Researcher: The surface this antibody Fv covers is a patch of loops and helices on thiamine diphosphokinase from Proteinivorax.

The target sequence is: MIYLFLNGDVPAKSDYYKAQPHKVIAVDGGFNKIPKTLQADILIGDMDSVKKVPIVKTIKHPVEKNQSDLELALEYIFNNHSIKEKIVVFGLTGGRVDHQLFNLFVLREYAKKIDFICETEKEKILVTKGDSLIKNFKGKTFSIFPLEDYQKITIRGAKYPLKEKKINMGDSLTLSNVCIDEELFVYSKGVVAIIINK

The starting design is: VH: EVQLQESGPGLVKPSETLSLTCTVSGDSISKYLVNWIRQPPGRALEWMGYIDTVGDTSYSLSLRSRITISRDTSKNQYSLRLSSVTAADTAMYYCALESPDTNRIEYWGQGTTVTVSS VL: DIVLTQSPSSLSASVGDRVTITCRASESALLFGKNYLHWFQQKPGKAPKLLIYLASNLQSGVPSRFSGSGSGTDFTLTISSLQPEDFATYYCQQINPDSDTFGQGTKLEIK

Predicted structure:
């Protein structure tokens, strides 16, 4: 697993903090958000918002205005690690709203091929396409936020099931559902954010 | 030198479970995505599934409801279970190691034939 | 689902010929600047052998007469001067983050 720390709010506790990631990558001020049990391997972005630690890897300054630091971090990951390695994102939400929105749409472009697991204090967010099987959230509320137009969405194991329902960005039909089974199944033709409240 | 050997019953009755084991020597399977790939007689290679380096599985869509892949890193072995078999599951079965850096399959077993017949 | 279509399905050639086999993907194999497409050789009764990885990289121990090219959806395996030991079936493979796919194969026979 690769852990990616952005500059939003990072949960105080997570089972991921007890694991052994292959790499810990910080983007901008996300460096200051890393829990004490983990250590950054790589820092990408503007050094002005970051306290230095002894990092063996190269630190890049922002040189171009045509890519965000998150995009640079994802390019680094896929140039140096397997496309099948799982990526856990911390600090996606809770910071500046403009960064949150842009970061979500950067993740969408990559999620056409790669799944992202985003952890917050209050939510689990999957940025994904295709089939998703989600466990251990019985009784929890969730929403499916379409990130592309011309979706087909299937939901099983929820209070409001759907079968091959056509949905576009901006549709609210998939807002505020409830997991009623031990396993929640979601299929989406295009990229969605599946947002599950803990 | 990395070597893979498939083992298991060569004959399985219809509706029963096909079960195979891959034994690996020369390197740790924990470094690889460990794959099962099959080939029906005279037909193309078919990817079945893998376990990744962190122990998570991915299965082909057509087999997802019937397949289980598991590993035992202490024995340097991984296994395939395919339930509810039919004659269509008659094939040569290969275990194979996928490198996580380039996602290339460099190491293959010699294969084992499984026939599904009454 | 991703489909790989190889052309031709079979071909006959003489020793010394230049042989070209194509693989067309229904979805692009280009992911983050790399083409996740590999080529394999399979001789009768044997396991597949990796020839080319990431579209154009020659696997260690594979003769330099083998080469791969292409990007996106269209890929080519070339044998510059066919040898008797090259009689085999050739497969392309596309790698995806959660799945893999093989082409239907191309059987190469000696004329």

What meets that surface?

Modeller: The target's S82–K86 loop faces both chains, while its helical F78, Y110 and K113 face the light chain. Binder residues carry HC (heavy) or LC (light), numbered sequentially along each chain; unprefixed residues are the target's. All structures and binding outcomes here are computed, with no experiment behind them.

Researcher: What do LC L31→W and LC S99→W do?

Modeller: The variant is predicted to bind worse. LC W31 keeps the leucine's packing on I83 and K113 and adds I114, while LC W99 loses the serine's faint touch on K84. These contacts don't explain the decline.

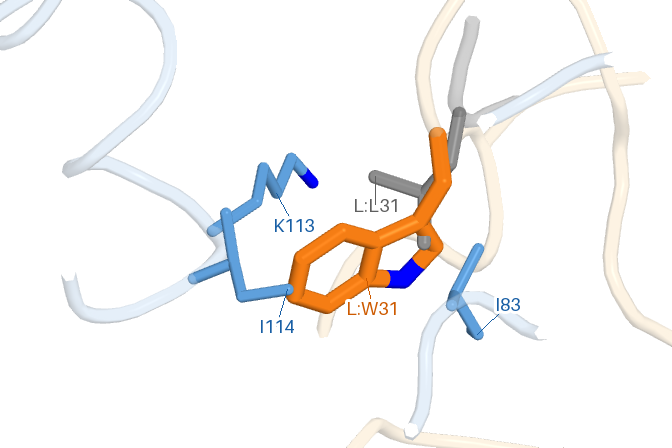
LC L31→W beside I83, K113 and I114, with the old side chain gray, the new one orange and target residues blue. The close-ups each come from a single predicted structure, whose polar contacts are dashed; some don't hold up in repeat predictions, and the text doesn't count them.

Researcher: And HC D56→W with HC N103→Y?

Modeller: That is a far poorer predicted binder, and its placement is uncertain. HC D56 forms a salt bridge with K86, and HC N103 hydrogen-bonds to S82. Bulky aromatics may suit these polar partners badly.

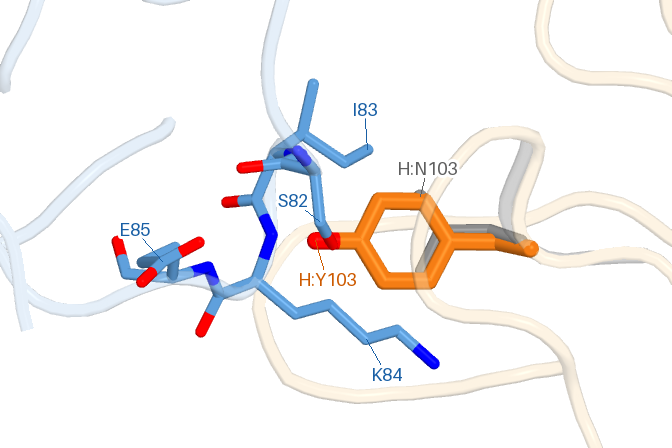
HC N103→Y near S82, I83, K84 and E85, with the variant laid onto the earlier pose.

Researcher: What about HC Y50→N and LC P97→D?

Modeller: Predicted binding is much worse, with no reliable pose. The tyrosine packs on K84 and the proline on I83 and I114. Asparagine offers less surface, and aspartate would bring charge against hydrocarbon, so either could be responsible.

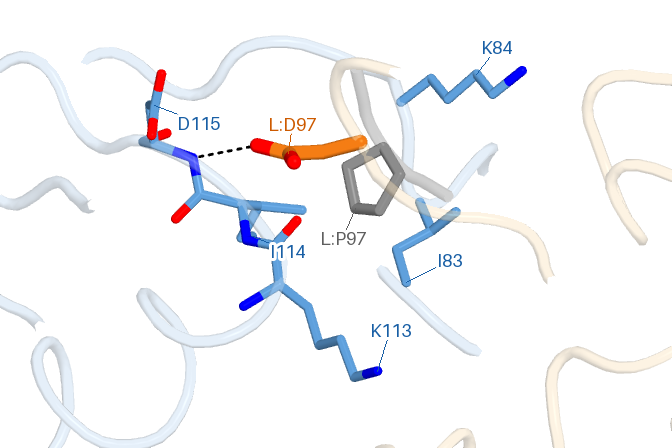
LC P97→D with I83, K84, K113, I114 and D115.

Researcher: Suppose the step is HC Y50→K with LC F32→L?

Modeller: Expect a much weaker binder, which cannot be placed confidently. Lysine would put positive charge beside K84. Leucine removes the ring that rests on F78, Y110 and I114, probably filling that hydrophobic patch less well.

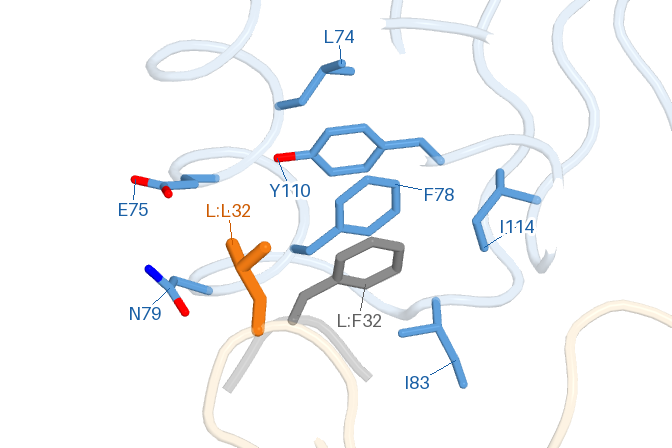
LC F32→L near F78, Y110 and I114, with the variant laid onto the earlier pose.

Researcher: How do HC P100→L and LC D98→N fare?

Modeller: They give a better predicted binder, which becomes the working design. The proline's backbone hydrogen bonds with S82 give way to a light touch from leucine. LC N98 brushes D115, where the aspartate had no steady contact. Removing a negative charge near D115 may help, but neither substitution is isolated.

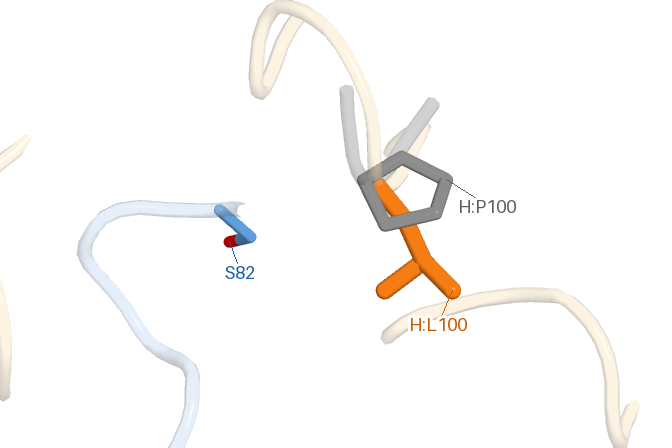
HC P100→L beside S82.

Researcher: What follows from LC E27→G, LC K34→I and LC D100→S?

Modeller: This variant is predicted to bind far worse than the working design, and its pose is doubtful. LC E27 has no steady partner and LC K34 only grazes F78 and N79. LC D100 forms a salt bridge with K84, so losing that charge is a plausible cause.

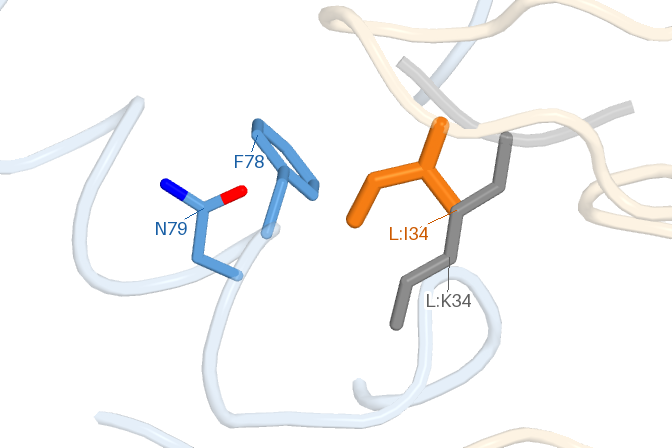
LC K34→I near F78 and N79.

Researcher: And HC E98→Q with HC T102→N?

Modeller: The pair is expected to make a stronger binder, and both carry forward. Glutamine gives up the glutamate's salt bridge and packing, just skimming K84, while HC 102 has no steady contact before or after. Meanwhile HC Y50 gains a hydrogen bond to K84, HC N103 packs on K84, and HC L100 packs on S82. Those gains may outweigh the lost charge pair.

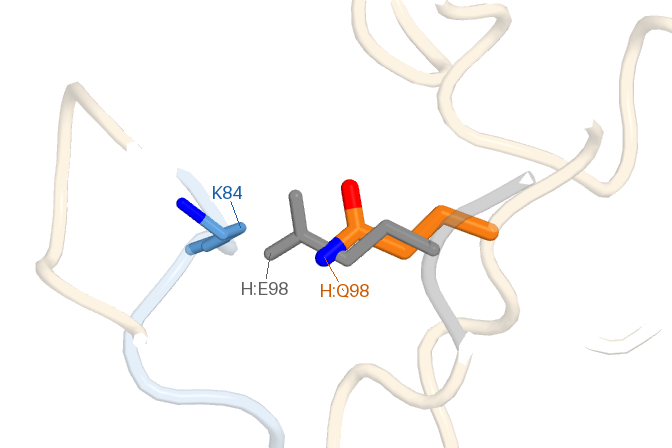
HC E98→Q beside K84.

Researcher: What happens with HC D52→E, HC D56→N and HC L100→Y?

Modeller: The result is a poorer predicted binder. Both aspartates lose their salt bridges with K86: the longer HC E52 lies near the like-charged E85, and HC N56 loses steady contact. HC Y100 adds packing on E85 and a backbone hydrogen bond with S82, and LC N98 bonds to K86, but these apparently don't compensate.

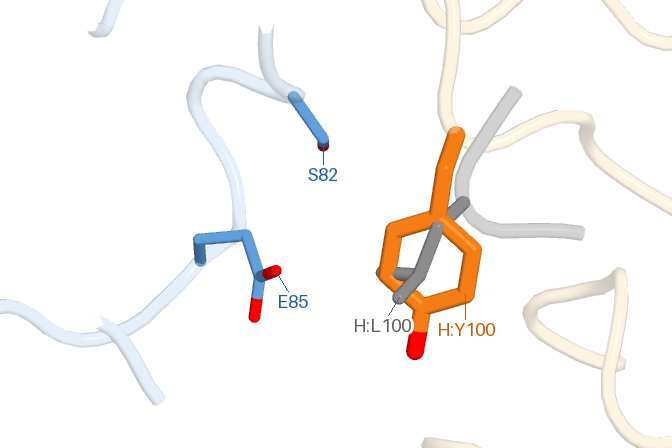
HC L100→Y beside S82 and E85.

Researcher: How about HC L33→V with HC L100→G?

Modeller: It is predicted to bind worse. Valine still packs on K84, as leucine does, but glycine retains little of the contact with S82, and LC S99 loses a backbone hydrogen bond to K84. Glycine may leave CDR-H3 too flexible.

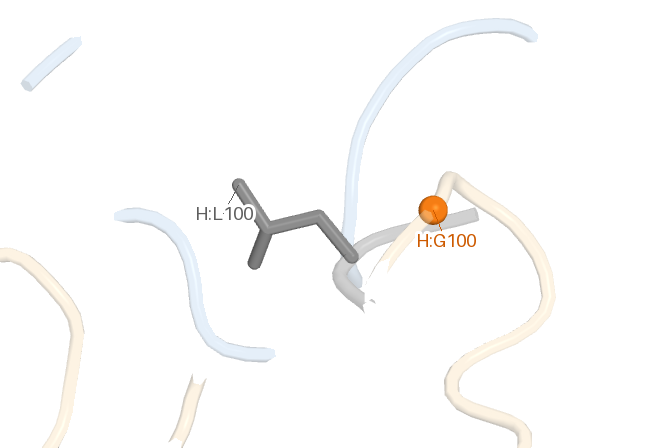
HC L100→G, with the old binder laid onto the new pose and no target residue close enough to draw.

Researcher: What do LC L30→D, LC Y36→F and LC N96→G bring?

Modeller: A better predicted binder, and the new working design. LC D30 drops a marginal contact with K113, LC F36 still packs on I83 without the hydroxyl, and LC G96 keeps the backbone hydrogen bond to K84. HC L100 trades packing on S82 for a backbone hydrogen bond, and HC N103 now packs on S82 and bonds to the I83 backbone. This closer fit to the loop may explain the gain, although the HC Y50 hydrogen bond and a salt bridge from HC R64 to D131 disappear.

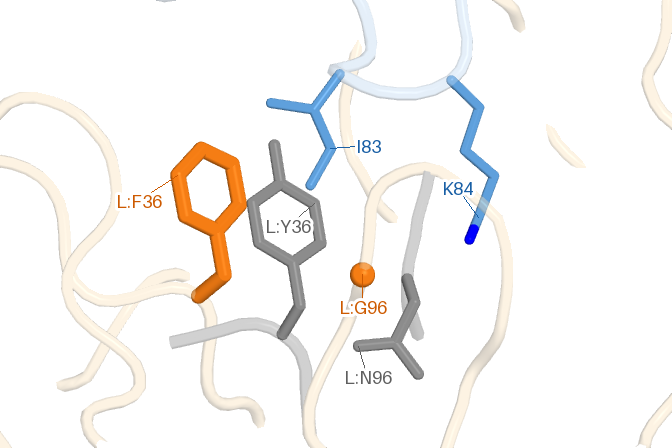
LC N96→G and LC Y36→F beside I83 and K84.

Researcher: And HC Q98→E with LC P97→W?

Modeller: That is expected to be a far weaker binder. Glutamate restores its salt bridge with K84, but tryptophan leaves I83 and lies against K113, I114 and D115. HC D52 loses its bridge to K86, and the hydrogen bonds from HC N103 and LC G96 to the loop vanish. The large ring may shift the binder, though the glutamate could contribute.

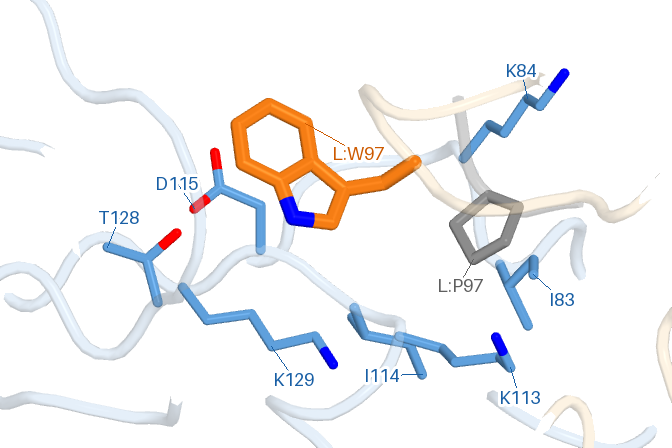
LC P97→W with I83, K84, K113, I114 and D115.

Researcher: What about HC Y50→A and LC D100→S?

Modeller: The prediction is for much worse binding. Neither new residue keeps steady target contact, so K84 loses both aromatic packing and a salt bridge. That fits the earlier variants at these positions, although none changes either alone.

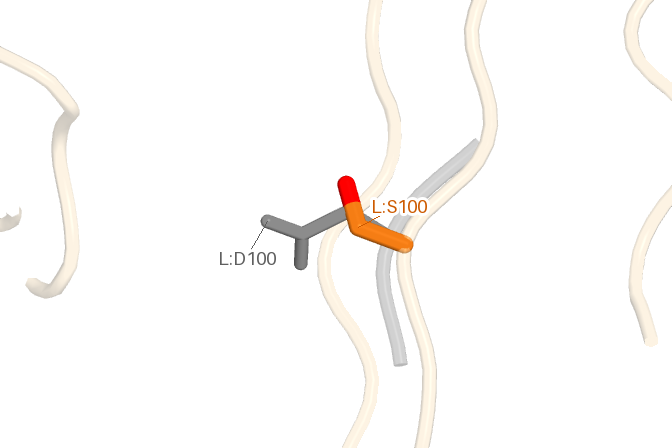
LC D100→S, with the old binder laid onto the new pose and no target residue near enough to show.

Researcher: How does HC D101→E with HC N102→F do?

Modeller: It is a much poorer predicted binder. The aspartate hydrogen-bonds to H22 and H81, and the asparagine lightly touches H81 and S82; neither replacement holds a contact. HC N103 also loses its hold on S82 and I83. Glutamate keeps the charge, so side-chain length may matter, or phenylalanine may disturb CDR-H3.

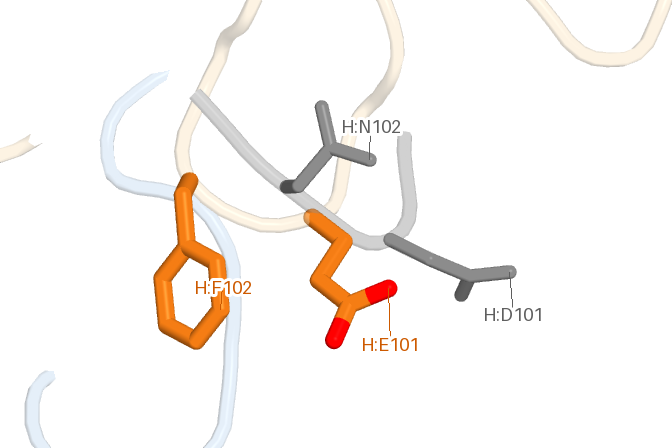
HC D101→E and HC N102→F, with the old binder laid onto the new pose and no target residue within drawing range.

Researcher: And HC L33→V with LC P97→L?

Modeller: Predicted binding is about the same, so the working design stays. Valine again packs on K84. LC L97 leaves I83 but keeps I114 and reaches K113, D115 and K129. Valine's apparent tolerance here hints that glycine caused the earlier decline, though the surrounding sequence differs.

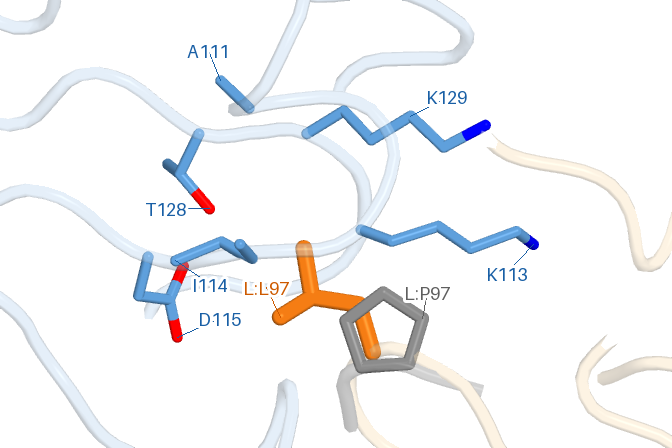
LC P97→L near K113, I114, D115 and K129, with the old binder laid onto the new pose.

Researcher: Which design comes out best?

Modeller: The one combining HC E98→Q, HC P100→L and HC T102→N with LC L30→D, LC Y36→F, LC N96→G and LC D98→N. It is predicted to bind far better than the start, with a confidently modelled interface.

Its sequence is: VH: EVQLQESGPGLVKPSETLSLTCTVSGDSISKYLVNWIRQPPGRALEWMGYIDTVGDTSYSLSLRSRITISRDTSKNQYSLRLSSVTAADTAMYYCALQSLDNNRIEYWGQGTTVTVSS VL: DIVLTQSPSSLSASVGDRVTITCRASESADLFGKNFLHWFQQKPGKAPKLLIYLASNLQSGVPSRFSGSGSGTDFTLTISSLQPEDFATYYCQQIGPNSDTFGQGTKLEIK

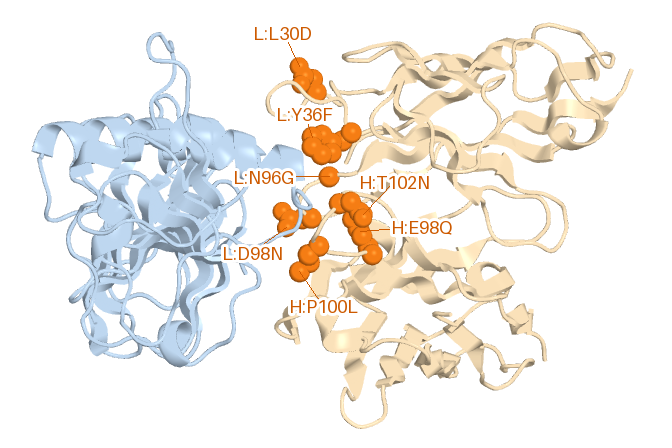
The whole final complex, with the target pale blue, the binder pale orange and side chains that differ from the start as orange spheres.

Researcher: So what does this target want from a binder?

Modeller: Substitutions come in groups, so individual roles are inferences. The predictions favor surrounding K84 with aromatic HC Y50, an aliphatic residue at HC 33, acidic LC D100 and neutral HC Q98. They favor short acids at HC 52 and HC 56 for K86, and at HC 101 for H22 and H81. HC L100, HC N103 and LC G96 supply hydrogen bonds along the target's loop. The hydrophobic patch of F78, I83, Y110 and I114 suits phenylalanines at LC 32 and LC 36, with proline or leucine at LC 97.

The predictions argue against stripping the acids or the tyrosine from around the two lysines, putting glycine at HC 100, placing charge or great bulk at LC 97, and adding large aromatics simply to gain contact.